The binder covers a mostly helical patch on a bacterial YCII-related domain-containing protein, along with a short loop and part of a strand. Hydrophobic and charged side chains sit close together on this surface.

The target: MAVNRKPTTVAASGLTKDEDVKEYVCLLTPVRETFLDDATDEENRIVEEHFRYLEDLLAKGRLILAGRCLDGPPGIVVFEAESADAAEGIMNNDPAVKAGIFRAEVHPYRVALLRSG

The starting nanobody: QVQLVESGGGLVQPGGSLRLSCAASGFTIDDYSMAWFRQAPGKEREGVSWLNGVFGLKTYVDSVKDRFTISRHNANNTVYLQMNMLKPEDTAIYYCAAGLPTGLDKGAEAFDYWGQGTQVTVSS

The predicted pose of the binder on its target:
Amino acid sequence: MAVNRKPTTVAASGLTKDEDVKEYVCLLTPVRETFLDDATDEENRIVEEHFRYLEDLLAKGRLILAGRCLDGPPGIVVFEAESADAAEGIMNNDPAVKAGIFRAEVHPYRVALLRSG
Amino acid sequence: QVQLVESGGGLVQPGGSLRLSCAASGFTIDDYSMAWFRQAPGKEREGVSWLNGVFGLKTYVDSVKDRFTISRHNANNTVYLQMNMLKPEDTAIYYCAAGLPTGLDKGAEAFDYWGQGTQVTVSS
């Protein structure tokens, strides 16, 4: 006899701590409107540090994918974290976010389909 | 078998425009940093414009900002340099270069592949 599993519930203001949310998506948007067209040398350097930060997350098994829209923002970072606070911390430590080059918007997420290697 | 071939150079009057093309073969340009360099007689080769391979960021040396535009067209594997409001000081051989997508270094030593160059002459 099959019974329904405990449903995941979301309070009106967000997720409860009883939910097992381990996946998050971050949308990265340049703060400067013309960033892609006229990046400064310093901005370019910090974006390389941002890339290294994501490579490190990938090597540690936390990053699921990272990419960008080819016709403009946003960049997309899908990753695992222990909690919403941890997910925010991971993205707030991104060098491009710390330097104010990218604005980060983090959401609980579900990876529904993913091509295997 | 990586190859970069520039074209579109020529003689133009001050204030005129030219569009340089850099056709790439043996690799896909969207995975590489691409750049335009130029060398005037008796001067060192200098960077003009860069297109970062990973992020698509475009940068320019100050002397060409607002006059030159770098772009790429992935369908024909070609990078362009649109040059407007040309000045006699822009006279040089222009070279297309390709290098590592994530390098911070914009100097010539950071670029592994080079075209043969195309002459741009701006004179009245």
């Amino acid at each position: 006899m099959a019974v329904n599993r405990k449903p995941t519930t979301v309070a009106a203001s967000g997720l409860t701590k009883d939910e097992d949310v381990k996946e998050y998506v971050c949308l990265l948007t340049p703060v400067r409107e013309t960033f892609l067209d006229d990046a400064t040398d310093e901005e370019n350097r910090i974006v390389e540090e941002h890339f290294r930060y994501l490579e490190d997350l990938l090597a540690k098994g936390r990053l699921i994918l990272a990419g960008r829209c080819l016709d403009g923002p946003p960049g997309i970072v899908v990753f695992e974290a222990e909690s919403a606070d941890a997910a925010e911390g991971i993205m707030n430590n991104d060098p491009a976010v710390k330097a104010g080059i990218f604005r980060a918007e983090v959401h609980p997420y579900r990876v529904a389909l993913l091509r295997s290697g | 078998q990586v190859q970069l071939v520039e074209s579109g150079g020529g003689l133009v009057q001050p204030g005129g425009s030219l569009r340089l093309s850099c056709a790439a073969s043996g690799f896909t340009i969207d995975d590489y940093s691409m750049a335009w360099f130029r060398q005037a007689p008796g001067k060192e080769r200098e960077g003009v414009s860069w297109l970062n391979g990973v992020f698509g960021l475009k940068t320019y040396v100050d002397s060409v900002k607002d006059r030159f535009t770098i772009s790429r067209h992935n369908a024909n594997n070609t990078v362009y340099l649109q040059m407007n409001m040309l000045k006699p000081e822009d006279t040089a051989i222009y070279y297309c270069a390709a290098g590592l997508p994530t390098g911070l270094d914009k100097g010539a030593e950071a670029f592994d592949y080079w075209g043969q160059g195309t002459q741009v002459t701006v004179s009245s």

Numbering runs sequentially along each chain rather than following an antibody scheme. All structures and binding outcomes here are computed, not measured.

The nanobody reaches the target mainly through its CDR2 and CDR3 loops. Every replacement is made in the binder and compared with the template, the best design so far.

## Design 1: position 104

If Leu104→Phe is tested, it should come out far ahead of the starting design. In CDR3, leucine touches only the target's Glu48. Phenylalanine also reaches Val47 and Phe51 and gains a backbone hydrogen bond to Asn44. Its broad ring probably covers the helix's hydrophobic face better. This design becomes the template.

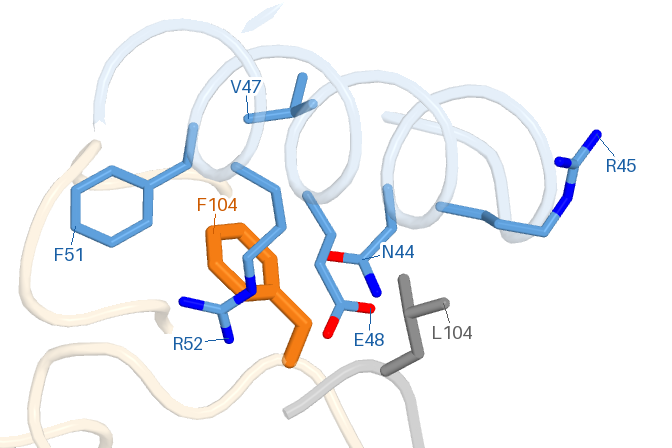
Leu104→Phe, old side chain gray and new orange, with target Asn44, Val47, Glu48 and Phe51 in blue. In every panel, a dashed line is a polar contact in that particular model; the discussion ignores those that don't recur across predictions.

## Design 2: positions 104 and 106

The binder is changed by Phe104→Tyr and Lys106→Arg, and a large impairment of binding is predicted. Tyrosine keeps the ring contacts, and arginine keeps lysine's salt bridge to target Asp41. However, both position 104's backbone bond and binder Leu57's contact with target Asn44 disappear. Neither replacement can be blamed alone.

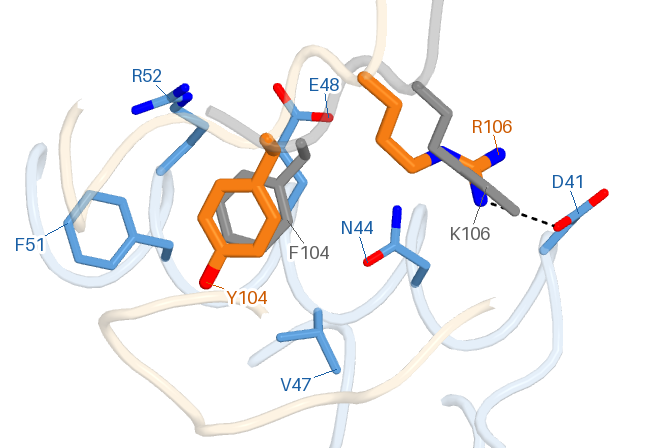
Phe104→Tyr and Lys106→Arg near target Asp41, Asn44 and Phe51.

## Design 3: position 104

Our model estimates that Phe104→Thr greatly diminishes binding. Threonine hydrogen-bonds to target Glu48 and touches Asn44, but gives up Val47, Phe51 and the backbone bond. A small polar group seems a poor trade for the ring.

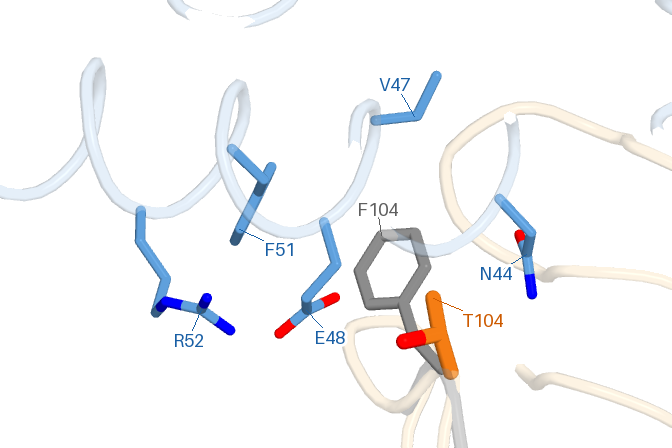
Phe104→Thr beside target Asn44, Glu48 and Phe51.

## Design 4: position 57

Looking at Leu57→Val, the predicted verdict is unfavorable. This CDR2 leucine nestles among target Phe35, Leu36, Ala39, Asn44 and Val47, while valine, apparently too short, reaches only Phe35. Binder Lys58 gains a salt bridge to target Asp37, but Phe104 loses its backbone bond.

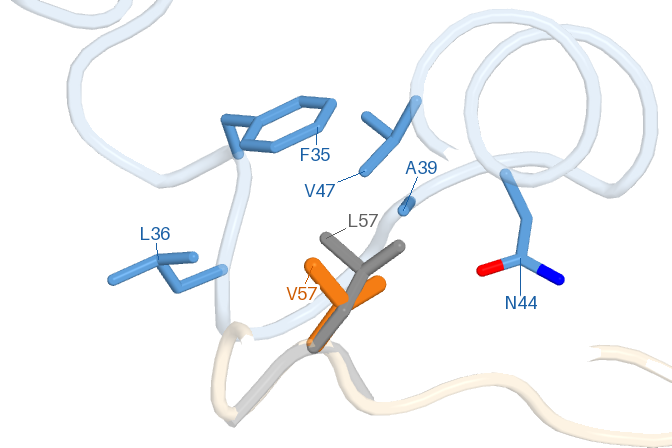
Leu57→Val among target Phe35, Leu36, Ala39 and Val47.

## Design 5: positions 102 and 104

With Thr102→Pro and Phe104→Leu, the design should fall far behind the template. Proline rests against target Phe51, as threonine does. Leucine keeps the backbone bond to Asn44 but leaves Val47 and Phe51. That lost coverage is a likely cost, though proline's share is unknown.

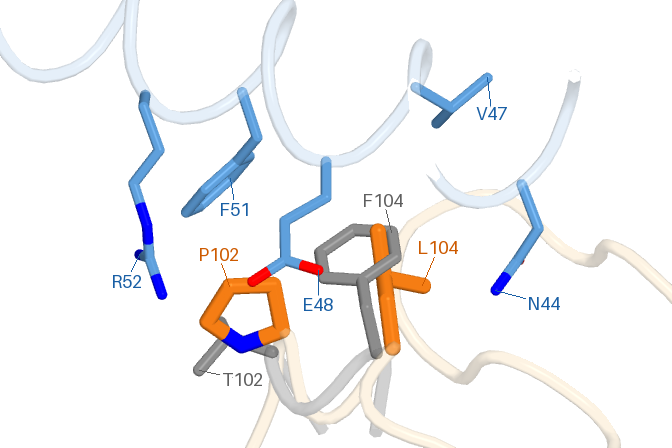
Thr102→Pro and Phe104→Leu near target Val47, Glu48 and Phe51.

## Design 6: position 104

Changing the binder by Phe104→His is predicted to impair binding severely. Histidine retains only target Glu48, even as binder Lys58 picks up a salt bridge to target Asp37. Although aromatic, histidine may be too small and polar for this spot.

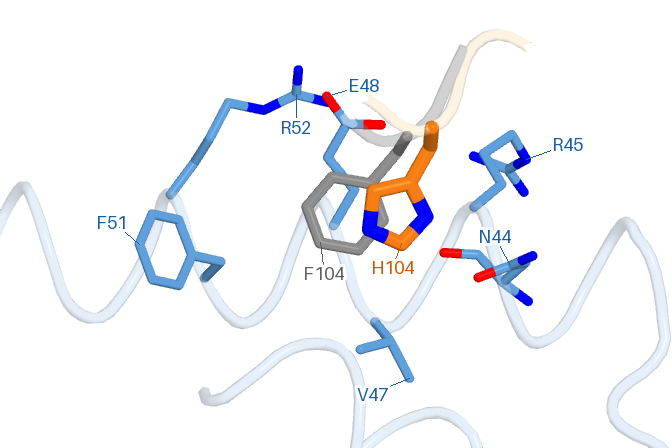
Phe104→His beside target Val47, Glu48 and Phe51.

## Design 7: position 58

Our model estimates that Lys58→Ala diminishes binding. Alanine preserves this CDR2 position's backbone hydrogen bonds to target Leu36 and Ala39 and still touches Asp37, so local contacts don't explain the drop. Lysine's charge may suit the acidic surroundings. Elsewhere, binder Phe104 loses its bond to target Asn44.

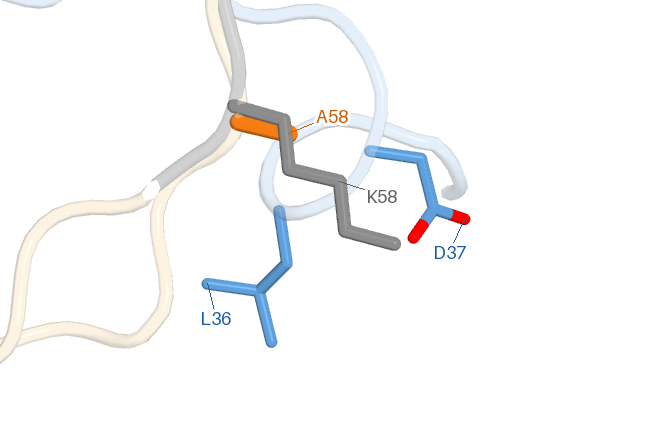
Lys58→Ala next to target Leu36 and Asp37.

## Design 8: position 57

For Leu57→Glu, the computed verdict is strongly unfavorable. Glutamate hydrogen-bonds to target Asn44 and keeps Phe35, Leu36 and Ala39, but loses Val47. A charge is probably costly in this greasy pocket.

Other contacts shift too. Binder Phe55 trades target Phe51 for target Phe102, binder Gly53 gains a backbone bond to target Arg68, and binder Phe104 loses its own to Asn44.

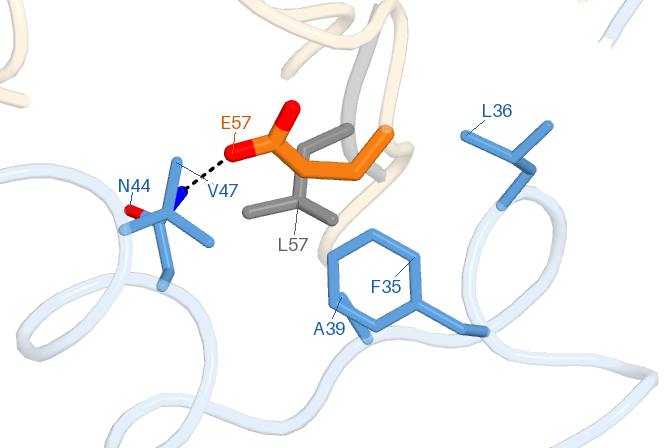
Leu57→Glu among target Phe35, Leu36, Asn44 and Val47.

## Design 9: position 57

If Leu57→Tyr is tested, it should come out ahead of the template. Tyrosine keeps all of leucine's contacts and adds a hydrogen bond to target Asn44. Unlike glutamate, it offers a polar tip without a charge, on a ring that appears to fill the pocket. It joins Phe104 in the template.

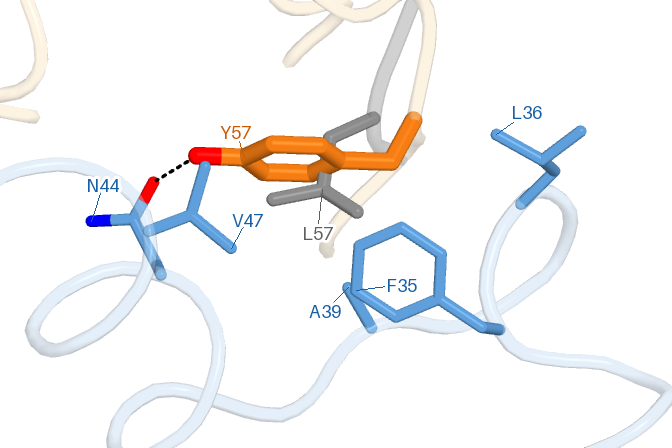
Leu57→Tyr among target Phe35, Leu36, Asn44 and Val47.

## Design 10: position 56

The binder is changed by Gly56→Pro, and the modelled result is much weaker binding. Glycine only grazes target Leu36 and Arg68. Proline presses against both, and binder Gly53 gains a backbone bond to Arg68. These gains don't explain the loss, but proline's rigid backbone may strain CDR2.

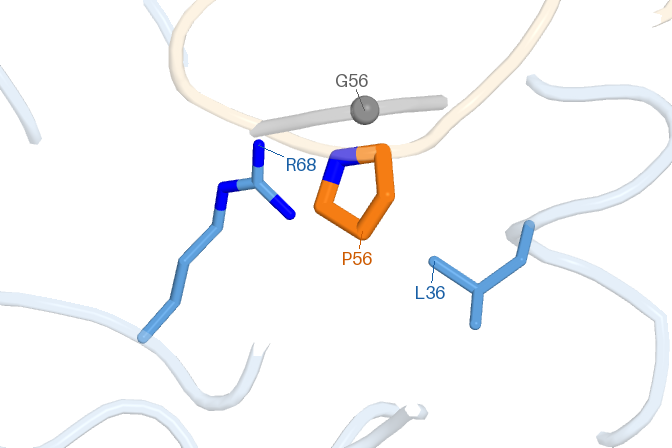
Gly56→Pro near target Leu36 and Arg68.

## Design 11: positions 106 and 110

Our model estimates that Lys106→Arg with Ala110→Glu boosts binding. Arginine maintains the salt bridge to target Asp41 and also lies against Asn44. Position 110, further along CDR3, makes no lasting target contact before or after. Arginine has the visible gain, but the credit belongs to the pair, and both enter the template.

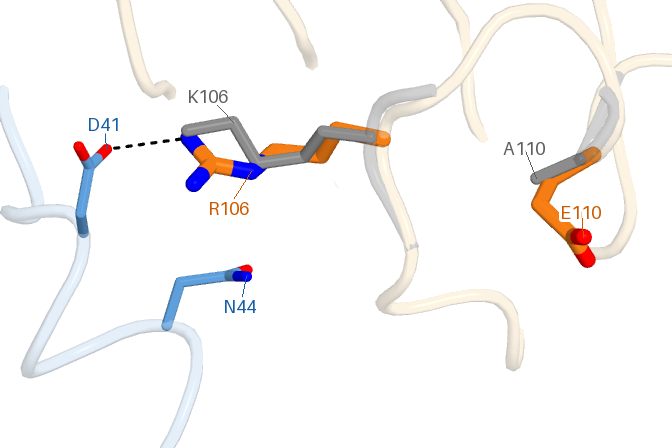
Lys106→Arg and Ala110→Glu, with target Asp41 and Asn44.

## Design 12: positions 57 and 106

Looking at Tyr57→Leu with Arg106→Val, the predicted verdict is strongly unfavorable. Leucine still occupies the pocket but cannot hydrogen-bond to target Asn44. Valine forfeits the Asp41 salt bridge and only brushes Asn44, which binder Thr59 now touches. Both polar losses plausibly contribute.

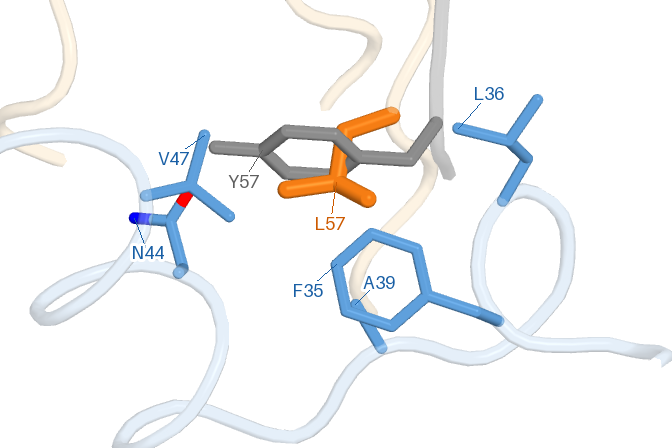
Tyr57→Leu among target Phe35, Leu36, Asn44 and Val47.

## Design 13: positions 57 and 104

With Tyr57→Leu and Phe104→Leu, the design should land far behind the template. Both positions let go of target Asn44, as does binder Arg106, and Leu104 touches only Glu48. This undoes two replacements that each improved the prediction separately.

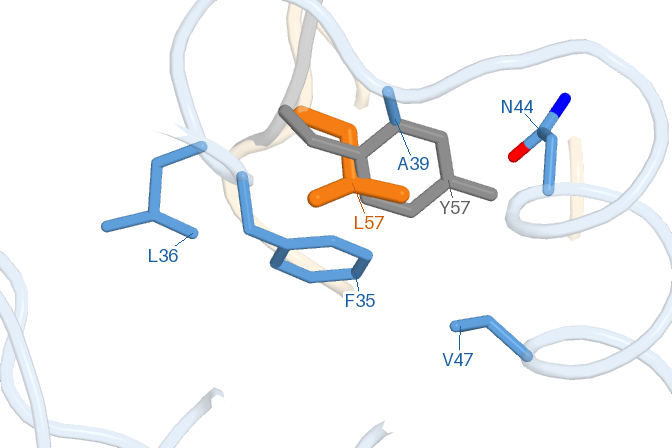
Tyr57→Leu with target Phe35, Ala39, Asn44 and Val47.

## Design 14: position 56

Changing the binder by Gly56→Leu has no net effect on predicted binding. Leucine leans on target Arg68, which glycine hardly reaches. There seems to be room for a side chain but little reward, and the template keeps glycine.

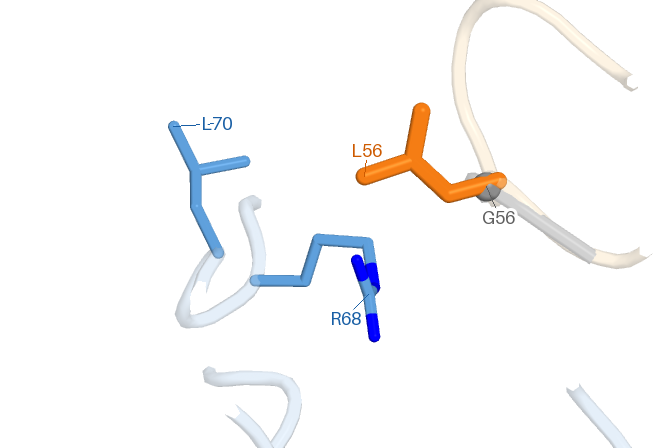
Gly56→Leu near target Arg68 and Leu70.

## Design 15: position 104

Our model estimates that Phe104→Leu greatly diminishes binding. Leucine holds on to target Phe51 but loses Val47, Glu48 and the Asn44 bond. Binder Asp62 also ends up near the like-charged target Asp41. The template's other gains apparently cannot make up for the ring.

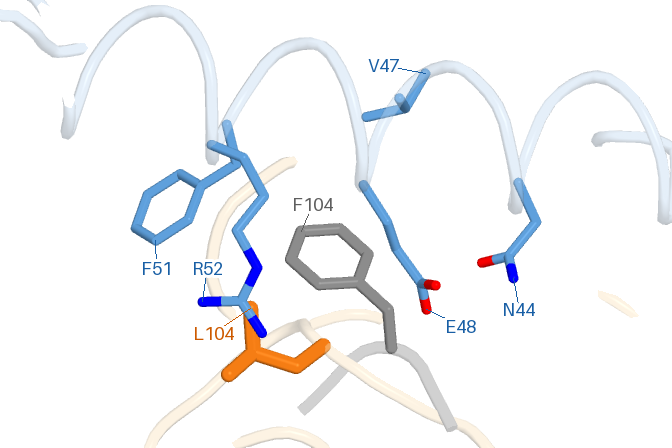
Phe104→Leu beside target Asn44, Val47, Glu48 and Phe51.

## Design 16: positions 54 and 56

For Val54→Asn with Gly56→Ser, the computed verdict is strongly unfavorable. In the template, Val54 sits against target Phe51 and its backbone bonds to Arg68. The new design cannot be placed reliably on the target, so its contacts are unknown. Losing a hydrophobic contact or reshaping CDR2 are both possible causes.

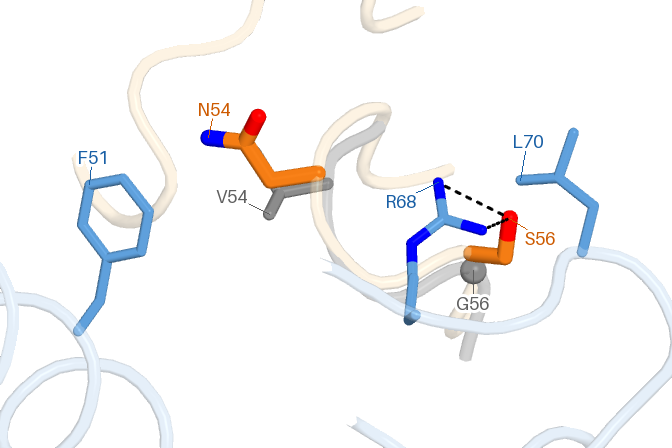
Val54→Asn and Gly56→Ser with target Phe51 and Arg68.

## Design 17: position 104

If Phe104→Tyr is tested alone, it should come out behind the template. Tyrosine keeps the backbone bond to target Asn44 and still meets Val47, Glu48 and Phe51, so the contacts offer no explanation. Its hydroxyl may shed water without finding a partner.

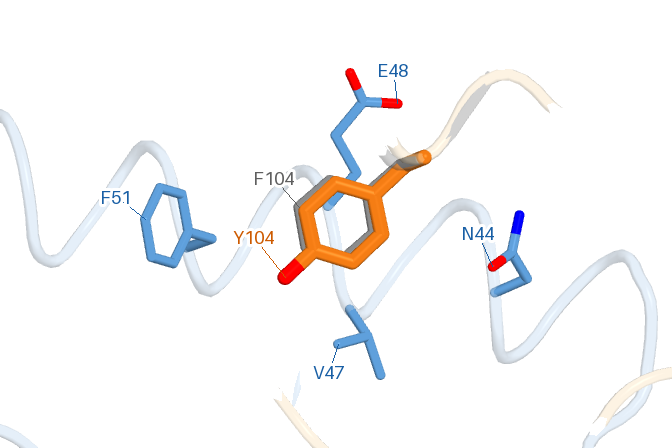
Phe104→Tyr beside target Asn44, Val47, Glu48 and Phe51.

## Design 18: position 104

The binder is changed by Phe104→Asn, and a large impairment is predicted. Asparagine hydrogen-bonds to the backbone of target Asn44 and touches Glu48, but abandons Val47 and Phe51. Binder Thr102 also leaves target Phe51, and binder Asp62 nears target Asp41. Again, a polar bond seems unable to replace hydrophobic coverage.

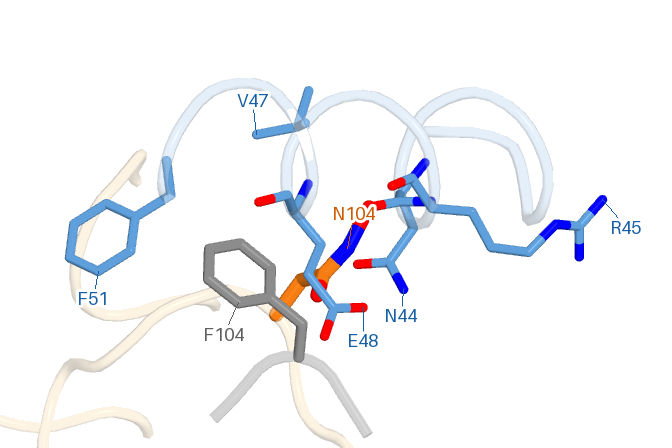
Phe104→Asn beside target Asn44, Val47, Glu48 and Phe51.

## What the target wants

The best overall is design 11, carrying Leu57→Tyr, Leu104→Phe, Lys106→Arg and Ala110→Glu. It is predicted to bind far better than the starting nanobody, with a confidently modelled interface.

Its sequence: QVQLVESGGGLVQPGGSLRLSCAASGFTIDDYSMAWFRQAPGKEREGVSWLNGVFGYKTYVDSVKDRFTISRHNANNTVYLQMNMLKPEDTAIYYCAAGLPTGFDRGAEEFDYWGQGTQVTVSS

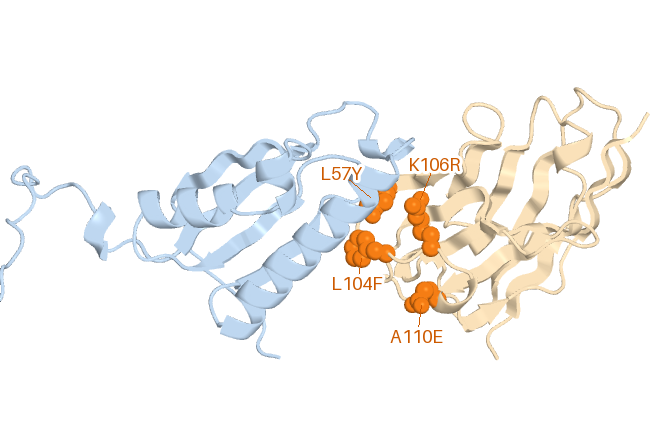
The final complex, target pale blue and binder pale orange, with the changed side chains as orange spheres.

The predictions favor two aromatic anchors on the binder. Position 104 does best with phenylalanine, spread across target Val47, Glu48 and Phe51. Position 57 does best with tyrosine, which fills the pocket by target Phe35, Leu36 and Ala39. Both hydrogen-bond to target Asn44, Phe104 through its backbone.

Around them, the favored design keeps a positive charge at binder position 106 facing target Asp41, with arginine improving the prediction in combination with Glu110. Binder Lys58 bonds to the target's backbone and outperforms alanine. Binder Val54, Phe55 and Thr102 surround target Phe51, although none was changed alone.

The predictions argue against smaller or more polar residues at 104, even tyrosine, against a short or acidic side chain at 57, and against proline at 56. An added hydrogen bond appears to help here only when the hydrophobic fit is preserved.